# Editing a minibinder against a Sphingomonas response regulator

## The two chains and the site

Our target was a response regulator from an unclassified Sphingomonas: MHALIIENQFLIATHVEDCLRDLRYKSFDVVETQEASIAAAEEHCPDLITADHKLALGTGVDAIHAICADRNIPFVLITCYPKEVERELPDAKILAKPISSDALSDAVREAVAAVGKTSGSQHADI

We began with this minibinder of 82 residues: SAEKRSFLIQVQRAKKRPLNEKNANAVLDETEDFFYEEFPNDLPLDLLDMIEEIRKLGAEEKIRQVYVLMDEVEDFLKAVLA

Structure prediction before any mutation:
Amino acid sequence: MHALIIENQFLIATHVEDCLRDLRYKSFDVVETQEASIAAAEEHCPDLITADHKLALGTGVDAIHAICADRNIPFVLITCYPKEVERELPDAKILAKPISSDALSDAVREAVAAVGKTSGSQHADI
Amino acid sequence: SAEKRSFLIQVQRAKKRPLNEKNANAVLDETEDFFYEEFPNDLPLDLLDMIEEIRKLGAEEKIRQVYVLMDEVEDFLKAVLA
């Protein structure tokens, strides 16, 4: 499985990647901007997106909207401001900083399950 | 304290990764920001001085000294969280 990590802080991105590797994601793109995230998703469509809500240029919400305009990809938003993001995306799975491995694992599992329920299409295997 | 424990884990994971000069500089900047954010009244001045000295180094030696810094930061945070 392939994950797209949208994060501008190296230490956080590394931590997220290692946690997702423990969840059996085997390949990763790590990007820091909305433009880079869109390009990476076009080149290699991810099975999961994790996005920091605040980016150096743009927001993680805007990046997810652009990538998921025509695809139903599970995503987790990582933020210091969970109540603000919840108002903007009430159905999004939101993970508050600081990140724990267990909380990220639970958020990923829930985001994947939510896509299976809302799309009506098969997520991965039948 | 959750922020301090989270940063300790981030450092422990980053120590195991190969670095280039860009990522070594990111570690310096992000570690300095962490110290100002989490220790505003008791800054670890020796570690901040180490960060400034490492910034002056060429790429190869900078990378080596960033690994040394990460070991020192790990020890510092373990003592704080004990």
């Amino acid at each position: 499985m392939h994950a797209l990590i949208i994060e501008n802080q190296f230490l956080i991105a590394t931590h997220v990647e290692d946690c997702l590797r423990d969840l059996r994601y085997k390949s990763f793109d790590v990007v820091e901007t909305q433009e880079a995230s869109i390009a990476a998703a076009e080149e290699h469509c991810p099975d999961l997106i994790t996005a920091d809500h605040k980016l150096a240029l743009g927001t993680g919400v805007d990046a997810i909207h652009a990538i998921c305009a025509d695809r139903n990809i599970p995503f987790v938003l990582i933020t210091c401001y969970p109540k603000e993001v919840e108002r903007e995306l009430p159905d999004a799975k939101i993970l508050a900083k600081p990140i724990s491995s267990d909380a990220l694992s639970d958020a990923v599992r829930e985001a994947v399950a939510a896509v299976g329920k809302t799309s009506g299409s098969q997520h991965a295997d039948i | 304290s959750a922020e301090k424990r989270s940063f300790l884990i981030q450092v422990q994971r980053a120590k195991k990764r190969p670095l280039n000069e860009k990522n070594a500089n990111a570690v310096l900047d992000e570690t300095e920001d962490f110290f100002y954010e989490e220790f505003p009244n008791d800054l670890p001045l020796d570690l901040l001085d180490m960060i400034e000295e490492i910034r002056k180094l060429g790429a190869e030696e900078k990378i080596r000294q960033v690994y040394v810094l990460m070991d020192e930061v790990e020890d510092f945070l373990k003592a704080v969280l004990a």

The site we will be looking at centred on a target helix carrying F10, L11, I12, T14, H15, E17 and D18. Around it lay the target's loop residues N8, Q9, E32, C80, K97, P98 and I99.

All structures and outcomes here were computed, and none was measured in an experiment. At each step a script edited the best design so far, which I'll call the working design.

## Binder helices 1 and 2

Step 1 was E3W, which traded an acid for a large aromatic ring early in helix 1. The starting design could not be placed reliably on the target, so I can't tell you what E3, or any of its other residues, touched. The variant scored below the start. Its placement was also uncertain, leaving no contacts to explain the drop.

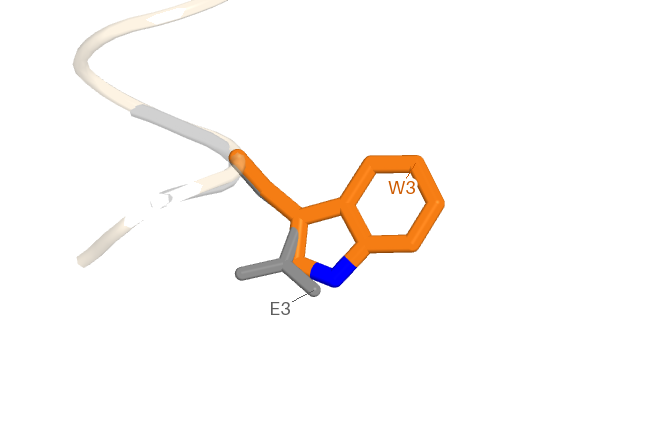
Binder edit E3W, with the old binder laid onto the new pose, the old side chain gray and the new one orange; target residues, blue in close-ups, are too distant to be drawn here. Throughout, dashed lines are the polar contacts of just the one model drawn; the discussion ignores those that don't recur across predictions.

Step 2 added hydrophobic bulk with A14L in helix 1, L19Y in the following loop, and N23F and V27I in helix 2. The result was a poorer predicted binder. No dependable pose emerged, and the blame could not be assigned to any one edit.

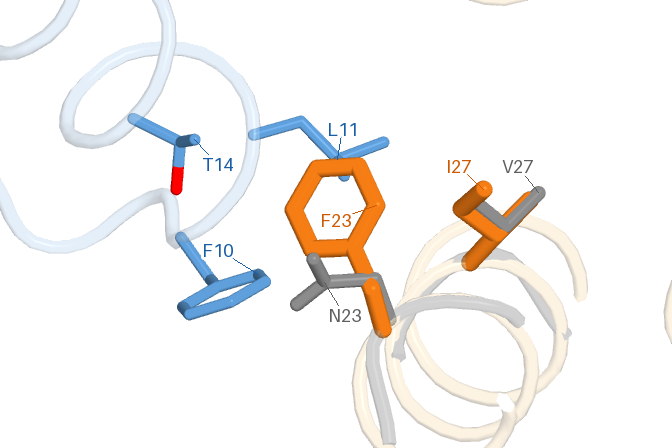
Binder edits N23F and V27I near target F10, L11 and T14, with the old binder laid onto the new pose.

In step 3, E3L, F7I and R13Y in helix 1 came with A26F in helix 2, removing two charges between them. This set was predicted to be damaging. The greasier surface still had no settled place on the target.

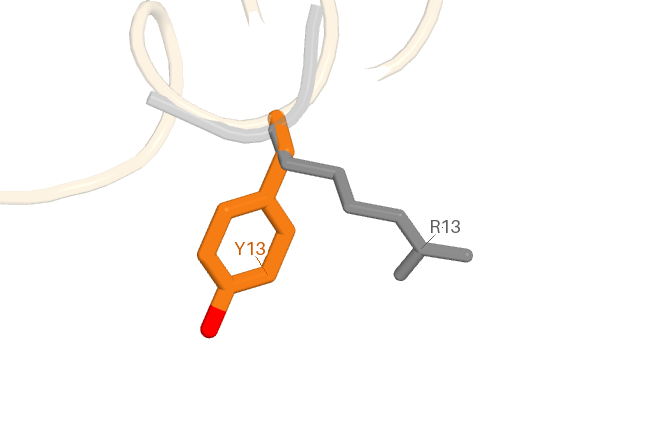
Binder edit R13Y, with the old binder laid onto the new pose and no target residue near enough to draw.

Step 4 put a small, branched side chain into each helix, through R13V and A26V. By the score, the pair was tolerated, about level with the start. The pose remained unresolved, and neither edit was kept.

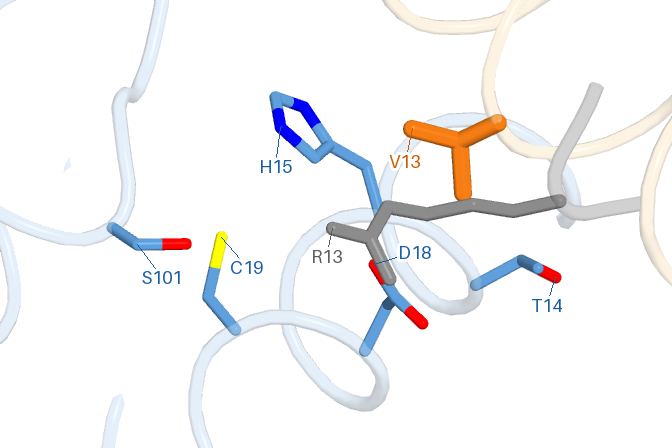
Binder edit R13V with target T14, H15, D18, C19 and S101.

Step 5 changed two neighbours in helix 1, with R13N and A14G. The variant was inferior by the score and had no trustworthy pose. Glycine tends to destabilize helices, which may have contributed, but the two edits were not separated.

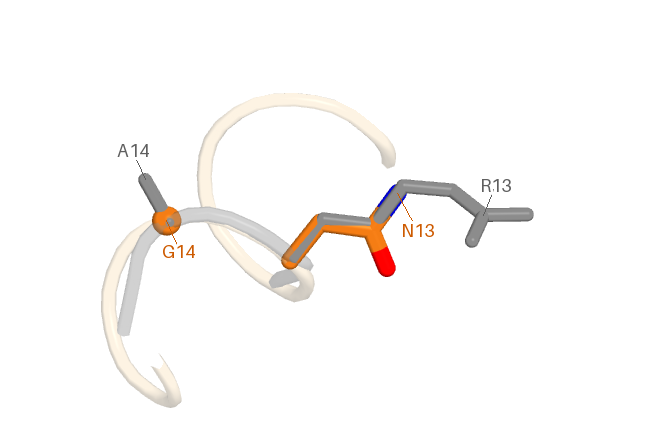
Binder edits R13N and A14G, with the old binder laid onto the new pose and no target residue within drawing range.

Step 6, E30Q in helix 2, removed a negative charge while keeping nearly the same shape. It scored below the working design. The charge may have been useful, although neither version was placed well enough to show how.

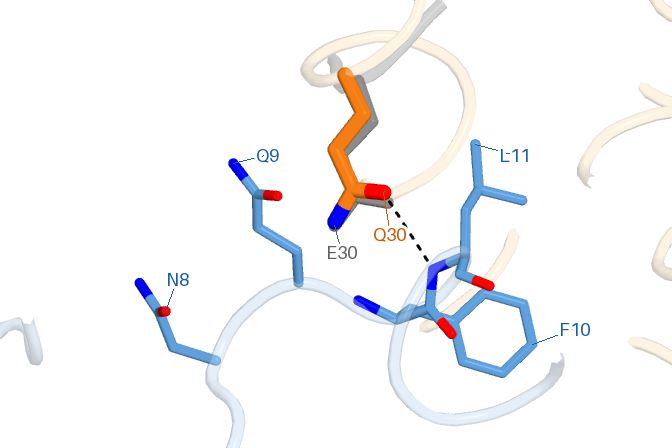
Binder edit E30Q with target N8, Q9, F10 and L11.

Step 7 was F7E, an acid in place of an aromatic ring in helix 1. This gave a poorer predicted binder, again without a reliable pose. Losing nonpolar surface was a possible cause, but there were no contacts to check it against.

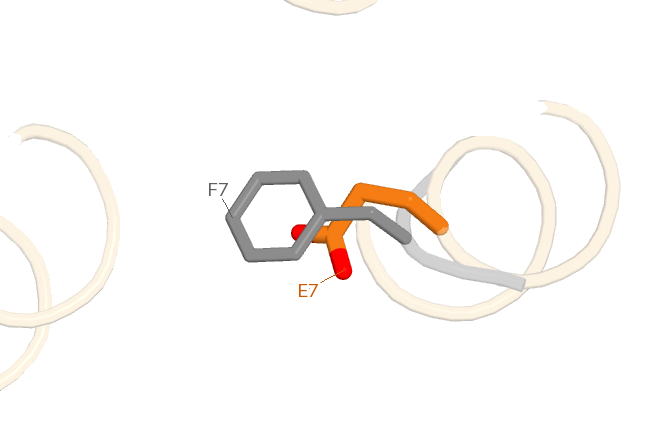
Binder edit F7E, with the old binder laid onto the new pose and no target residue close enough to appear.

Step 8 was R13S, which replaced a long, positive side chain in helix 1 with a short hydroxyl. The edit was predicted to be advantageous, and the variant became the working design. Now there was a pose we could read, in which S13 rested against target T14 and formed a hydrogen bond to target D18. You might have expected arginine to suit an aspartate, but a small donor probably let the helices sit closer. The larger tyrosine, valine and asparagine had brought no gain here, though each came with other edits.

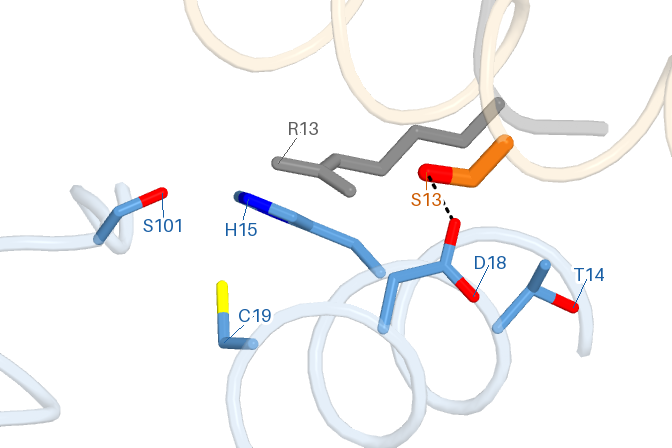
Binder edit R13S with target T14, H15, D18, C19 and S101.

## Along the target helix, from F10 to H15

Step 9 paired E3M with E30R. In the working design, E3 lay against target P98, while E30 touched target Q9, F10 and L11 and formed hydrogen bonds to the backbone of the latter two. The variant scored far below the working design, and its pose became uncertain. Why might that be? The first turn of a helix exposes backbone NH groups, which suit a carboxylate, and arginine cannot accept their hydrogen bonds. That reading also fitted the earlier E30Q result, although E3M may have shared the blame here.

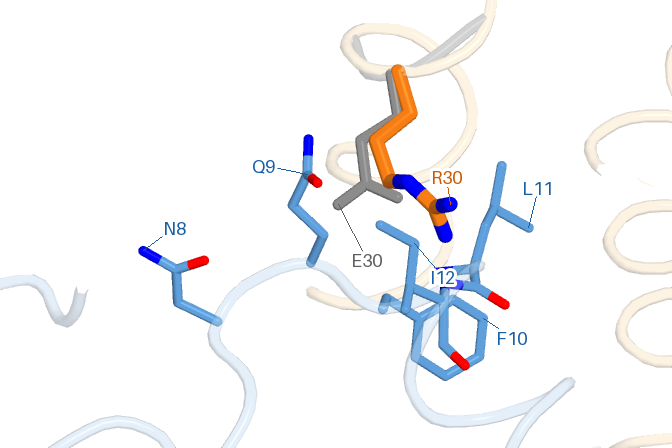
Binder edit E30R with target N8, Q9, F10, L11 and I12, the variant laid onto the earlier design's pose.

Step 10 was N23L, at a helix 2 position that leaned on the ring of target F10. The leucine version was inferior by the score. It still touched F10, so the contacts did not explain the loss. Perhaps the position was partly exposed to water and better served by a polar amide.

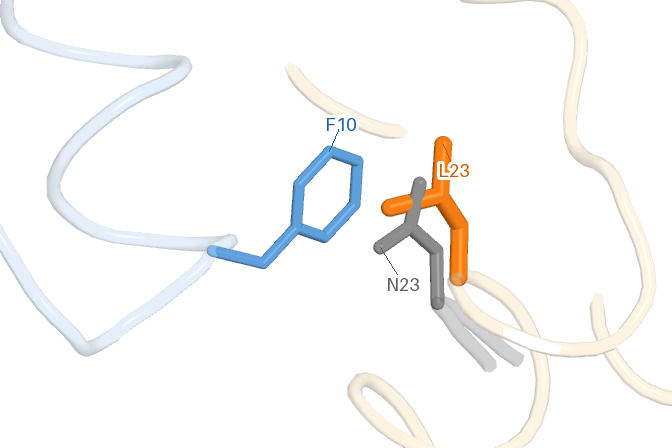
Binder edit N23L beside target F10.

Step 11, I9S, put a small polar residue into helix 1 where isoleucine had met target H15. It was predicted to be damaging, and the binder could no longer be placed with confidence. The likely reason was that serine offered too little nonpolar surface to the histidine ring.

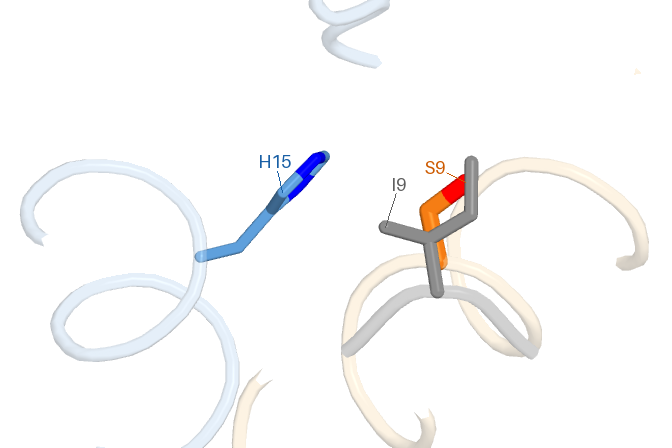
Binder edit I9S beside target H15.

## The target helix and the loop at P98

Step 12 combined E3W, at the position touching target P98, with N23Q, at the one touching target F10. This was a far better predicted binder, and both edits were carried forward. W3 spread across target C80, K97 and P98, while Q23 stayed against F10. Elsewhere, binder R17 gained a hydrogen bond to the backbone of target T14.

The broad indole plausibly covered loop surface that glutamate could not, and glutamine kept an amide at position 23 with more reach. But remember that E3W alone had lowered the score in step 1. Any benefit from it apparently depended on S13, Q23 or both, and I can't divide the credit between the two new edits.

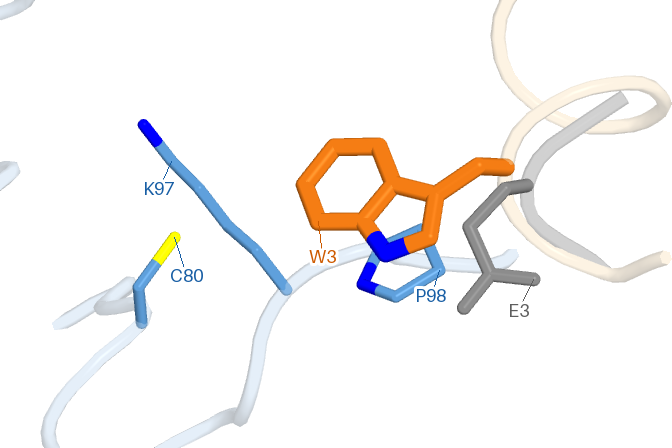
Binder edit E3W with target C80, K97 and P98.

Step 13 brought I9V in helix 1, P18K in the loop, M50R in helix 3 and E72S in helix 4. Of the old residues, only I9 had a steady partner, target H15. The variant scored above the working design and replaced it, with all four edits. V9 kept the H15 contact, consistent with a preference for a branched nonpolar residue, and binder S13 now nestled against target D18 as well as bonding to it. K18, R50 and S72 made no lasting contact with the target, so the source of the gain stayed unclear.

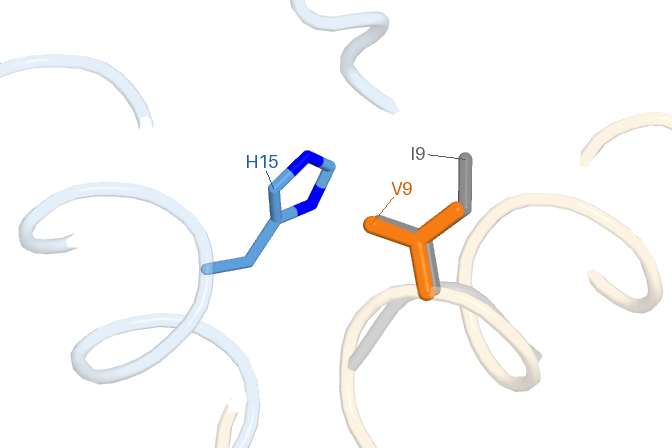
Binder edit I9V beside target H15.

## Binder helix 1 and the loop after it

Step 14 made the edits W3Y, S13R, K16M and R17K. Beforehand, W3 covered target C80, K97 and P98, and S13 sat against target T14 and D18. Binder K16 formed a salt bridge with D18, while R17 bridged to both target E17 and D18 and bonded to the T14 backbone.

The combination was predicted to be severely damaging. Y3 reached only P98, and R13 turned to target H15 and S101. M16 had no steady partner. K17 still touched T14 and paired with D18, but it lost E17 and the backbone bond, and it sat near the like charge of target R21. Both the loop contact and the polar network seemed to have been eroded, though no single edit was isolated.

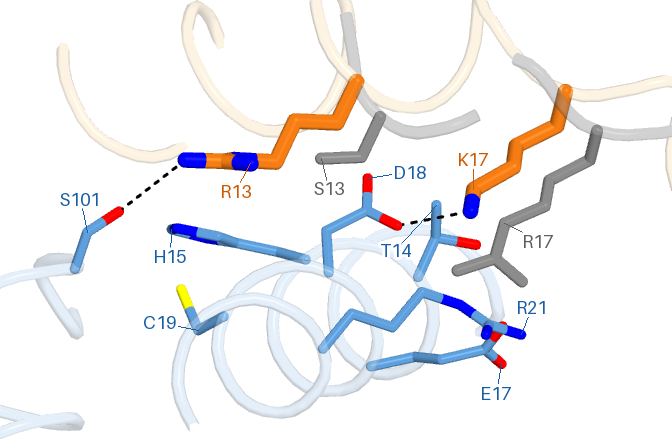
Binder edits R17K and S13R with target residues including T14, H15, E17, D18, R21 and S101.

Step 15 was A2F, near the tip of helix 1, where alanine only grazed target P98. It yielded a poorer predicted binder. F2 did make fuller contact with P98, and binder K22 gained a salt bridge to target E32, but S13 lost its close fit against target D18. One reading is that the ring shifted the binder, buying new contacts at the expense of a more useful one.

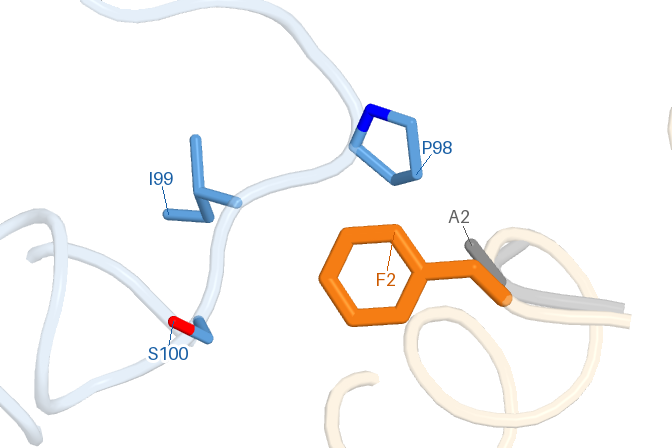
Binder edit A2F with target P98, I99 and S100.

Step 16 made two chemically conservative edits in helix 1, F7Y and Q10N. F7 had rested on target L11, and Q10 had touched target L11 and I12, with a backbone hydrogen bond to T14. By the score, the variant was far inferior. Both new residues still met L11, but N10 lost I12 and the T14 bond, and bonded to target H15 instead. Binder E30 also stopped pressing against L11. The shorter amide, the added hydroxyl or both may have disturbed the fit around this hydrophobic patch.

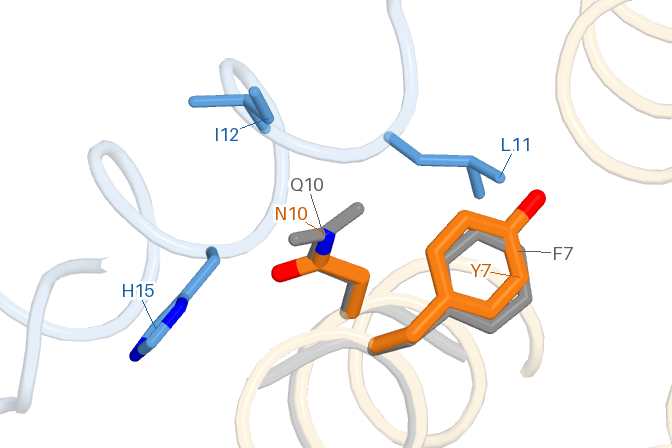
Binder edits Q10N and F7Y with target L11, I12 and H15.

Step 17 redistributed bulk through W3Y, F7V, A14W and L19W. W3 had lain across target C80, K97 and P98, with F7 on target L11 and L19 on target F10. A14 had just brushed target F10, L11 and T14. The variant scored far below the working design and had no credible pose. Shrinking two contact residues while adding tryptophans at the interface may have spoiled the fit, but no contacts were available to confirm that.

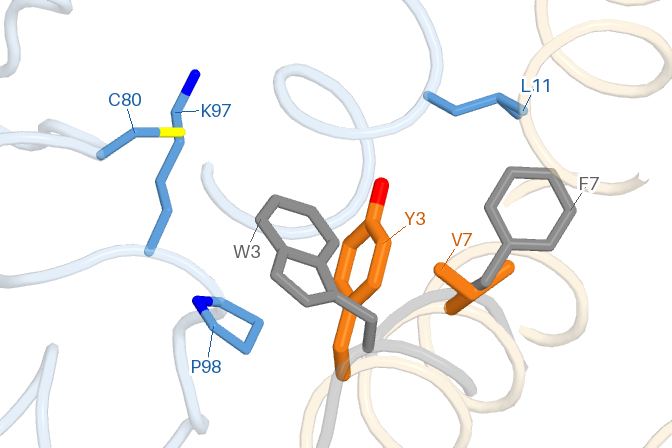
Binder edits W3Y and F7V with target L11, C80, K97 and P98, the variant laid onto the earlier design's pose.

## The interface as a whole

The best design overall was the one from step 13, carrying E3W, I9V, R13S, P18K, N23Q, M50R and E72S. It was a far better predicted binder than the start, with a confidently modelled interface.

Here is its sequence: SAWKRSFLVQVQSAKKRKLNEKQANAVLDETEDFFYEEFPNDLPLDLLDRIEEIRKLGAEEKIRQVYVLMDSVEDFLKAVLA

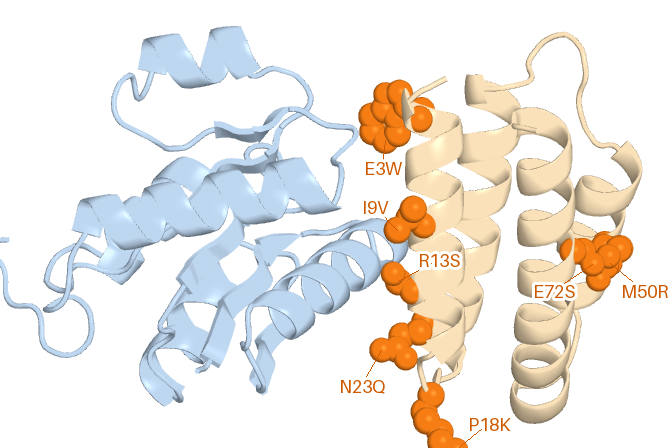
The whole final complex, with the target pale blue, the binder pale orange and the side chains that differ from the start as orange spheres.

So what did this target want from a binder? At the start of the target helix, the predictions favored an acid, binder E30, to accept backbone hydrogen bonds. They placed binder L19, A26, V27 and the polar Q23 around target F10, with binder F7 and Q10 on target L11 and Q10 also reaching I12. Further along, they favored a branched nonpolar residue at binder position 9 against target H15, and a small hydroxyl at position 13 against target T14 and D18. Binder K16 and R17 supplied positive charge for target D18, with R17 also reaching E17. Once the rest was in place, the best designs had tryptophan at position 3, spanning target C80, K97 and P98.

As for what to avoid in the binder, single edits argued against neutralizing E30 and against glutamate at position 7, serine at 9, leucine at 23 or phenylalanine at 2. Combined edits argued, less directly, against restoring arginine at 13, shrinking W3 or Q10, altering K16 and R17, or crowding positions 14 and 19. Overall, the predictions favored side chains matched in size and polarity to each patch over added hydrophobic bulk.